Designing an antibody Fv against a Sphingomonas HTH HARE-type protein

The target is an HTH HARE-type domain-containing protein from Sphingomonas sp. Leaf208, and the sequence used here may be just one domain of it.

Target sequence: MLDGCGTDNRNDLLIIAIEALLESGKYTGRDIVSAAVALGFKASHAGAILNANRGGNPARHRWQRGVEGVYYLHPVKMAA

Starting Fv: VH: QVQLQQPGTDLVKPGASVKLSCKASGYTFFFAVVHWVKQRPGQGLEWIGNILPFFGDTNQNEKFKNKATLTVDKSSSTAYMHLSSLTSEDSAVYYCAISRRGLVYWGQGTTLTVSS VL: DIVMTQSQKFMSTSVGDRVSVTCKASQNVGNNLAWYQQKPGQSPKALIYSASYRYSGVPDRFTGSGSGTDFTLTISDVQSEDLTEYFCEQNSGGRSTFGGGTKLEIK

A model of the two together, with the target as the first chain:
Amino acid sequence: MLDGCGTDNRNDLLIIAIEALLESGKYTGRDIVSAAVALGFKASHAGAILNANRGGNPARHRWQRGVEGVYYLHPVKMAA
Amino acid sequence: QVQLQQPGTDLVKPGASVKLSCKASGYTFFFAVVHWVKQRPGQGLEWIGNILPFFGDTNQNEKFKNKATLTVDKSSSTAYMHLSSLTSEDSAVYYCAISRRGLVYWGQGTTLTVSS
Amino acid sequence: DIVMTQSQKFMSTSVGDRVSVTCKASQNVGNNLAWYQQKPGQSPKALIYSASYRYSGVPDRFTGSGSGTDFTLTISDVQSEDLTEYFCEQNSGGRSTFGGGTKLEIK
Repeated sequence: MLDGCGTDNRNDLLIIAIEALLESGKYTGRDIVSAAVALGFKASHAGAILNANRGGNPARHRWQRGVEGVYYLHPVKMAA
Repeated sequence: QVQLQQPGTDLVKPGASVKLSCKASGYTFFFAVVHWVKQRPGQGLEWIGNILPFFGDTNQNEKFKNKATLTVDKSSSTAYMHLSSLTSEDSAVYYCAISRRGLVYWGQGTTLTVSS
Repeated sequence: DIVMTQSQKFMSTSVGDRVSVTCKASQNVGNNLAWYQQKPGQSPKALIYSASYRYSGVPDRFTGSGSGTDFTLTISDVQSEDLTEYFCEQNSGGRSTFGGGTKLEIK
């Protein structure tokens, strides 16, 4: 299914998958990396993408690590 | 763009089971989160749970853990909710909804009537 | 669970008026708050996401505001088709809870 998404950018595919996970429930970094590996990504790649987009600034980051290591999405703004 | 098809009504007897369907159109089904929501007549909305099609992973309201089972068929882009041991308390409209990036699209709902 | 409270079950208004529907969360939900409109016999229609952003096609008279625990949906220049029911929803951590609803009625 990932191969039919209309993008070959594996970083973008991984971001999309992580965002879907975080929208659906509560997941730790370990849970997220495990899910990415199940989708065919290397653990190191998943960890790098997870960390690169983590932070407290919603303008710069897609998600943050919260209480007990559970990740959460920053609100996504859609252009009007 | 995103369309969700649910059967309009179902009439079942107490003690039976039913499998409600929610067919999505478009390739976004794979990356979406599919939610199920209950609304009893004249009452508010109650979240049942969700399922993530590309993982098959589910998150459920504990109230419904022993009532509802959520599955997907990725090849047909269809989500299912199985409701067991039906009682009159299960009579309601059941909506599926698809969310992606914080945006939500609702099906038309299935009206389930549990009556002797 | 995070409880969403809409303290007014019914509100009376007139066409052309400005009305505000409120919603209070039992815990801080940040901006993870949506507003829905529901007409009798229909599925919910999404109006606002992330507390303040309108869905495409939603008229400018619908405005969402607030963050954290206190949220408001404001309808300016109320139209006859707006005299229906409105719900808030939080979805922090993927687990949704809904307000009990507020029905706008003609004065």

The site combines a helical face, formed by target residues from L13 to S24 and from A35 to L39, with neighboring loops and both ends of the chain. Antibody residues carry H: for the heavy chain or L: for the light chain and are numbered sequentially along each, while target residues have no prefix. All structures here are modeled, so every effect on binding is a prediction rather than a measurement.

Round 1. What does the framework mutation L:Y49D do to the starting design?

Prediction: It is strongly deleterious. The tyrosine lies against M78 and hydrogen-bonds to its backbone, whereas the aspartate variant has no reliable binding pose. A short, charged side chain probably cannot reach the backbone or cover the methionine.

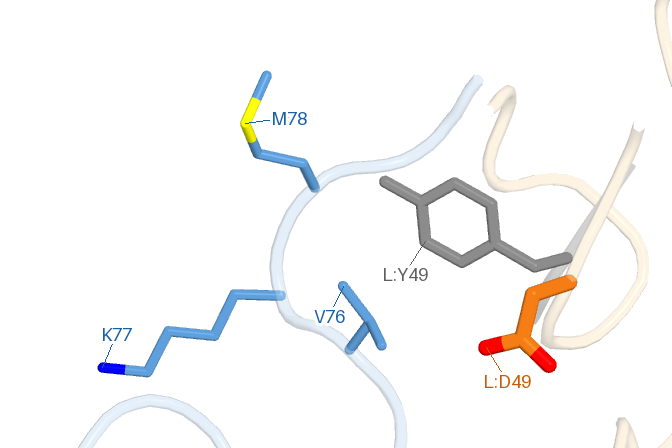
L:Y49D near target V76, K77 and M78, with the old side chain in gray, the new one in orange and target residues in blue. Each close-up shows one of several predicted models, with close polar atoms joined by dashes; the text goes by what most predictions agree on, which may be fewer bonds.

Round 2. How does H:F30R, in CDR-H1, compare with the running best?

Prediction: The effect is neutral. Phenylalanine rests on M1 and L2. Arginine keeps the L2 contact, hydrogen-bonds to the M1 backbone and forms a salt bridge with D3, while H:N50 stops packing against S24. The polar gains seem only to offset the lost packing, and the mutation is not kept.

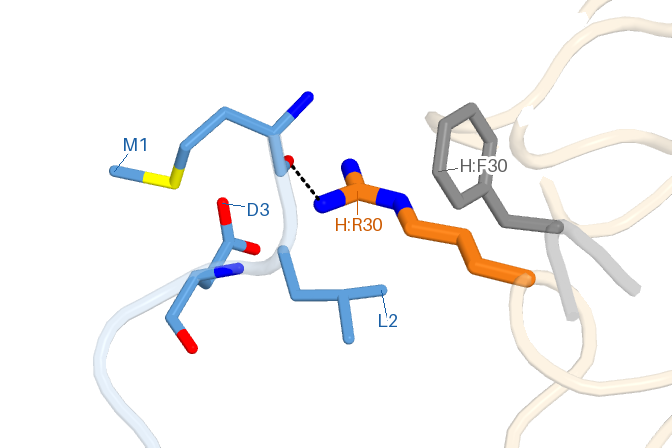
H:F30R beside target M1, L2 and D3.

Round 3. What follows from H:F31V/H:L52W/H:R100N?

Prediction: The variant badly underperforms in silico. Before the change, H:F31 sits against L2, C5 and I16, H:L52 meets L21 and S24, and H:R100 grazes I16 and E23. Afterward the Fv cannot be placed with confidence. Valine may leave a gap and tryptophan may crowd the helix, but the mutations cannot be judged separately.

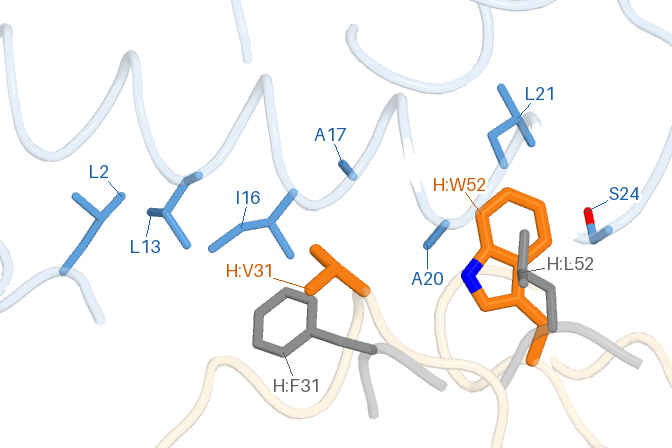
H:F31V and H:L52W with target L2, I16, L21 and S24.

Round 4. Does H:L103I, in CDR-H3, make a difference?

Prediction: It is neutral, and leucine stays. Both isomers lie against M78, which suggests that this contact tolerates a change in hydrophobic shape.

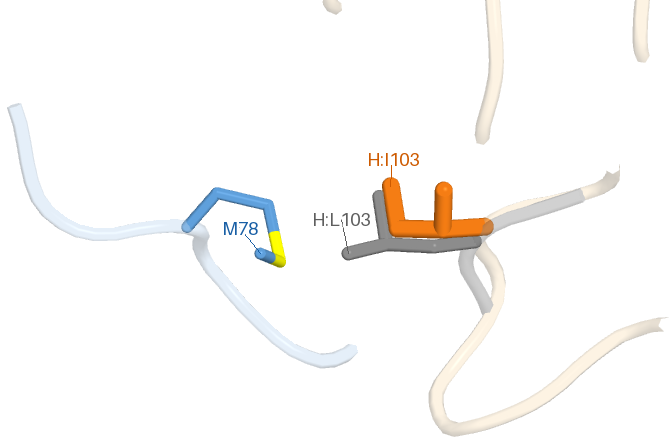
H:L103I next to target M78.

Round 5. How does H:F31V/H:G102K/L:S50Y fare?

Prediction: The effect is strongly negative. The mutations remove the H:F31 ring from L2, C5 and I16, add a long side chain where the H:G102 backbone bonds to E23, and enlarge L:S50, which only brushes P75. No dependable pose remains. H:F31V also features in round 3, but its companions could be responsible each time.

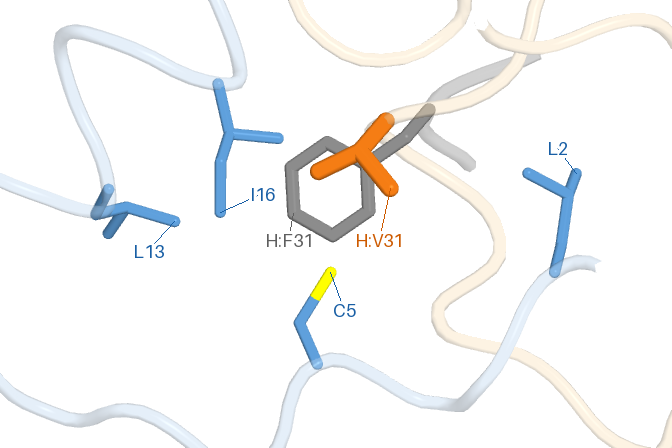
H:F31V among target L2, C5, L13 and I16.

Round 6. What happens with H:V33S, in CDR-H1?

Prediction: It is highly deleterious. Valine fits against A20, E23 and S24, and with serine the modeled complex becomes unreliable. Alanine and serine leave the helix surface low here, so a compact nonpolar group is probably needed to fill the space.

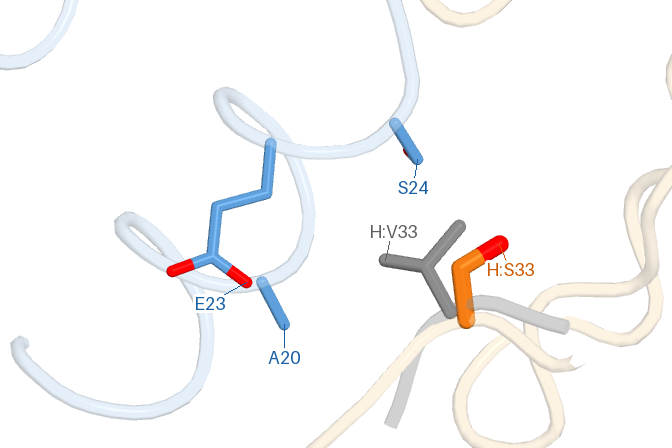
H:V33S facing target A20, E23 and S24.

Round 7. What is the effect of H:R100G, in CDR-H3?

Prediction: It underperforms by a wide margin in silico. The arginine makes only glancing contact with I16 and E23, yet the glycine variant has no convincing pose. Direct contacts do not explain this. Glycine may loosen the loop, or the positive charge may matter near the acidic E19 and E23.

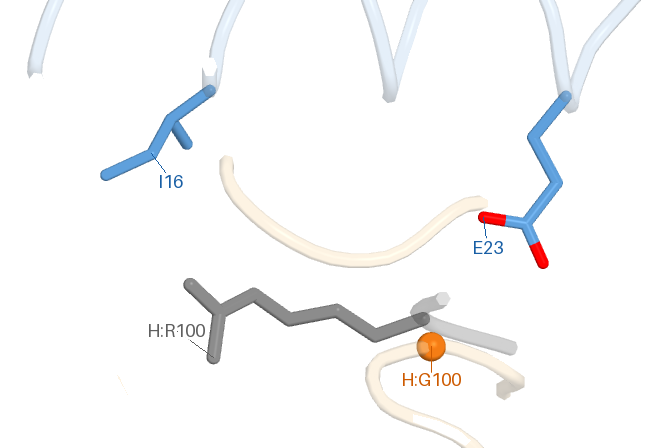
H:R100G, laid onto the earlier design's pose, with target I16 and E23.

Round 8. And H:S99G, one position earlier?

Prediction: This too is strongly deleterious. The serine hydrogen-bonds to E23, and with glycine the binding mode is uncertain. Losing that bond may contribute, as may added flexibility at the base of CDR-H3.

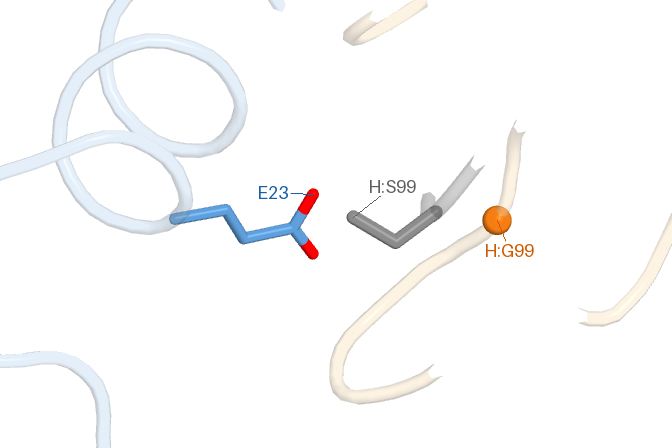
H:S99G near target E23.

Round 9. What comes of H:L52Y/H:R101K/L:S50L?

Prediction: The effect is sharply negative. H:R101 forms a salt bridge with E19, bonds to E23 through its backbone and leans on V76, despite the like charge of R62 nearby. Lysine keeps the charge but changes its geometry, while larger side chains replace H:L52 at L21 and S24 and L:S50 near P75. The variant yields no trustworthy pose, and no single mutation can be blamed.

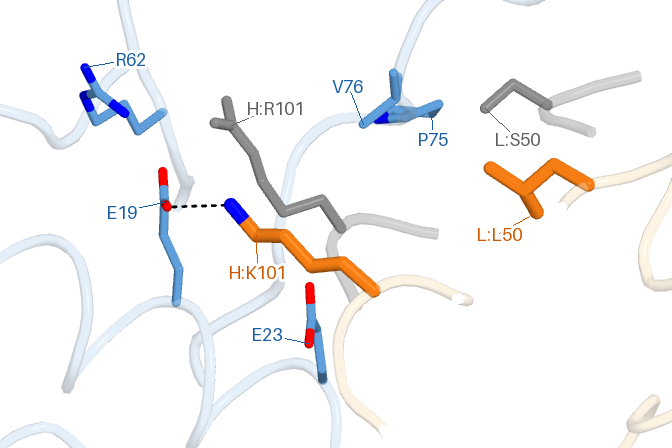
H:R101K and L:S50L with target E19, E23, R62, P75 and V76.

Round 10. What does H:G102K do on its own?

Prediction: It underperforms in silico, though less severely than the combination in round 5. The backbone hydrogen bond to E23 disappears, and the lysine merely skims M78. H:R100 gains a salt bridge with E19 and L:Y55 reaches M78, but these evidently do not compensate. Glycine probably lets the loop approach the helix more closely.

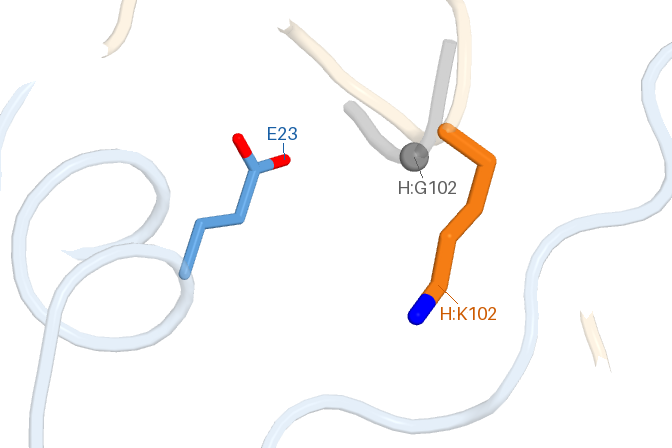
H:G102K beside target E23.

Round 11. How does H:F55P/H:S99N/L:Y49W compare?

Prediction: The combination is highly deleterious. It removes the H:F55 ring from L21, A35 and L39, replaces the serine that bonds to E23, and swaps the tyrosine at M78 for a bulkier ring without a hydroxyl. No credible complex results. Proline could also distort CDR-H2, but the causes cannot be separated.

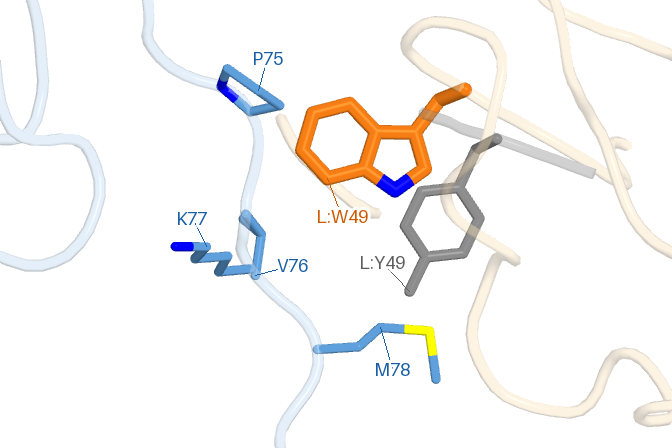
L:Y49W alongside target P75, V76, K77 and M78.

Round 12. What about H:L52H, in CDR-H2?

Prediction: The effect is strongly negative. Leucine nestles against L21 and S24, while histidine leaves the pose unresolved. With the tryptophan and tyrosine combinations of rounds 3 and 9, this suggests that rings fit poorly here, though only histidine is tested alone.

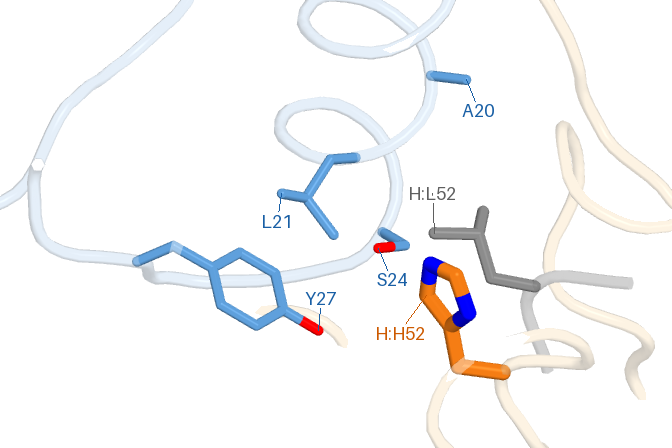
H:L52H with target A20, L21, S24 and Y27.

Round 13. What does H:F54M, also in CDR-H2, do?

Prediction: It outperforms the starting design in silico and becomes the running best. Phenylalanine touches A17, A20 and L39, and methionine keeps A17 and L39. Elsewhere, H:R101 gains packing against E19, while H:F31 loses C5, H:N50 loses packing on S24 and H:N59 loses its bond to Y27. The contacts alone do not account for the gain, but a flexible hydrophobic chain may settle between the helices more easily than a rigid ring.

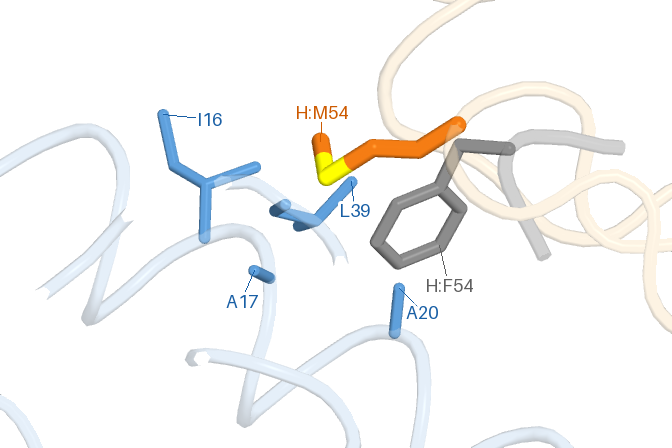
H:F54M among target I16, A17, A20 and L39.

Round 14. With H:F54M in place, what does H:F55L/L:N32Y/L:N91Y do?

Prediction: The set is beneficial, and the running best takes all three mutations. H:F55 covers A17, L21, A35 and L39 beforehand. Leucine retains L39, while H:F31 picks up A17 and H:M54 picks up L21. In CDR-L1, L:Y32 hydrogen-bonds to the L73 backbone, where asparagine has no steady contact. In CDR-L3, L:Y91 gives up the asparagine's faint touch on E23.

Packing also drops away between H:V33 and A20, H:S99 and E23, and L:S50 and P75. The new backbone bond and the rearranged hydrophobic patch are both plausible causes, but the credit belongs to the set.

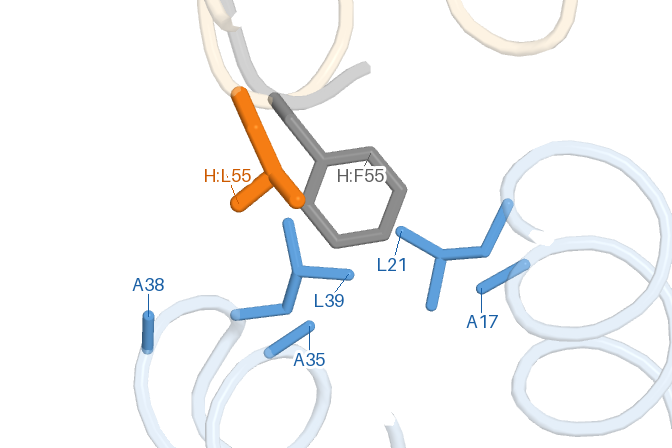
H:F55L with target A17, L21, A35, A38 and L39.

Round 15. What does H:S99R do to this running best?

Prediction: The effect is positive, and the mutation is kept. In this background serine only grazes E23, and arginine does no more. The changes lie elsewhere: H:R101 gains M78, L:Y53 shifts from P75 to V76, L:S56 reaches A80, and L:Y49 loses a bond to the V76 backbone. Arginine may reseat the Fv against the target's tail or complement the acidic helix from a distance. The serine hydroxyl thus appears dispensable here, so round 8 may reflect glycine's flexibility.

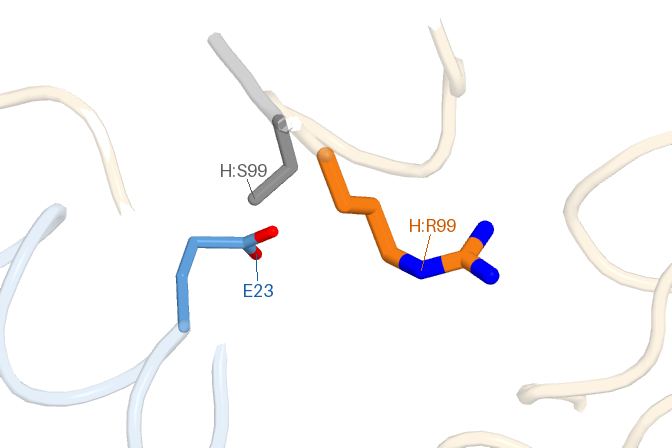
H:S99R near target E23.

The best design overall carries H:F54M/H:F55L/H:S99R/L:N32Y/L:N91Y. It far outperforms the start in silico, and its interface is predicted with confidence.

Final Fv: VH: QVQLQQPGTDLVKPGASVKLSCKASGYTFFFAVVHWVKQRPGQGLEWIGNILPMLGDTNQNEKFKNKATLTVDKSSSTAYMHLSSLTSEDSAVYYCAIRRRGLVYWGQGTTLTVSS VL: DIVMTQSQKFMSTSVGDRVSVTCKASQNVGNYLAWYQQKPGQSPKALIYSASYRYSGVPDRFTGSGSGTDFTLTISDVQSEDLTEYFCEQYSGGRSTFGGGTKLEIK

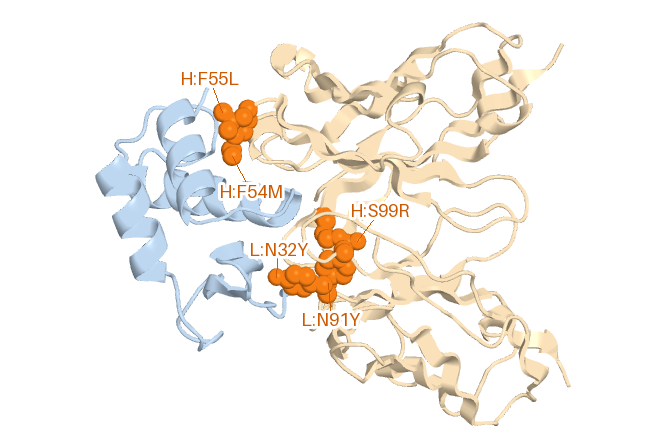
The final complex, with the target in pale blue, the binder in pale orange and side chains that differ from the start as orange spheres.

The predictions favor a hydrophobic heavy-chain surface against this target's helices. H:F31 covers L2, C5, L13, I16 and A17, and compact H:V33 fills the space by A20, E23 and S24. Nonaromatic H:L52, H:M54 and H:L55 share the patch formed by A17, A20, L21, A35 and L39. At the edge, H:N50 and H:N59 bond to the S24 backbone, and H:30 accepts either phenylalanine or arginine.

Near E19 and E23, the models favor arginines at H:99, H:100 and H:101, with H:R101 making the salt bridge, followed by glycine at H:102. Toward the target's C-terminus, they favor leucine or isoleucine at H:103 against M78, and tyrosines at L:32 and L:49 that reach the backbones of L73 and M78.

The changes predicted to be deleterious on their own, and so best avoided, are serine at H:33, histidine at H:52, glycine at H:99 or H:100, lysine at H:102 and aspartate at L:49.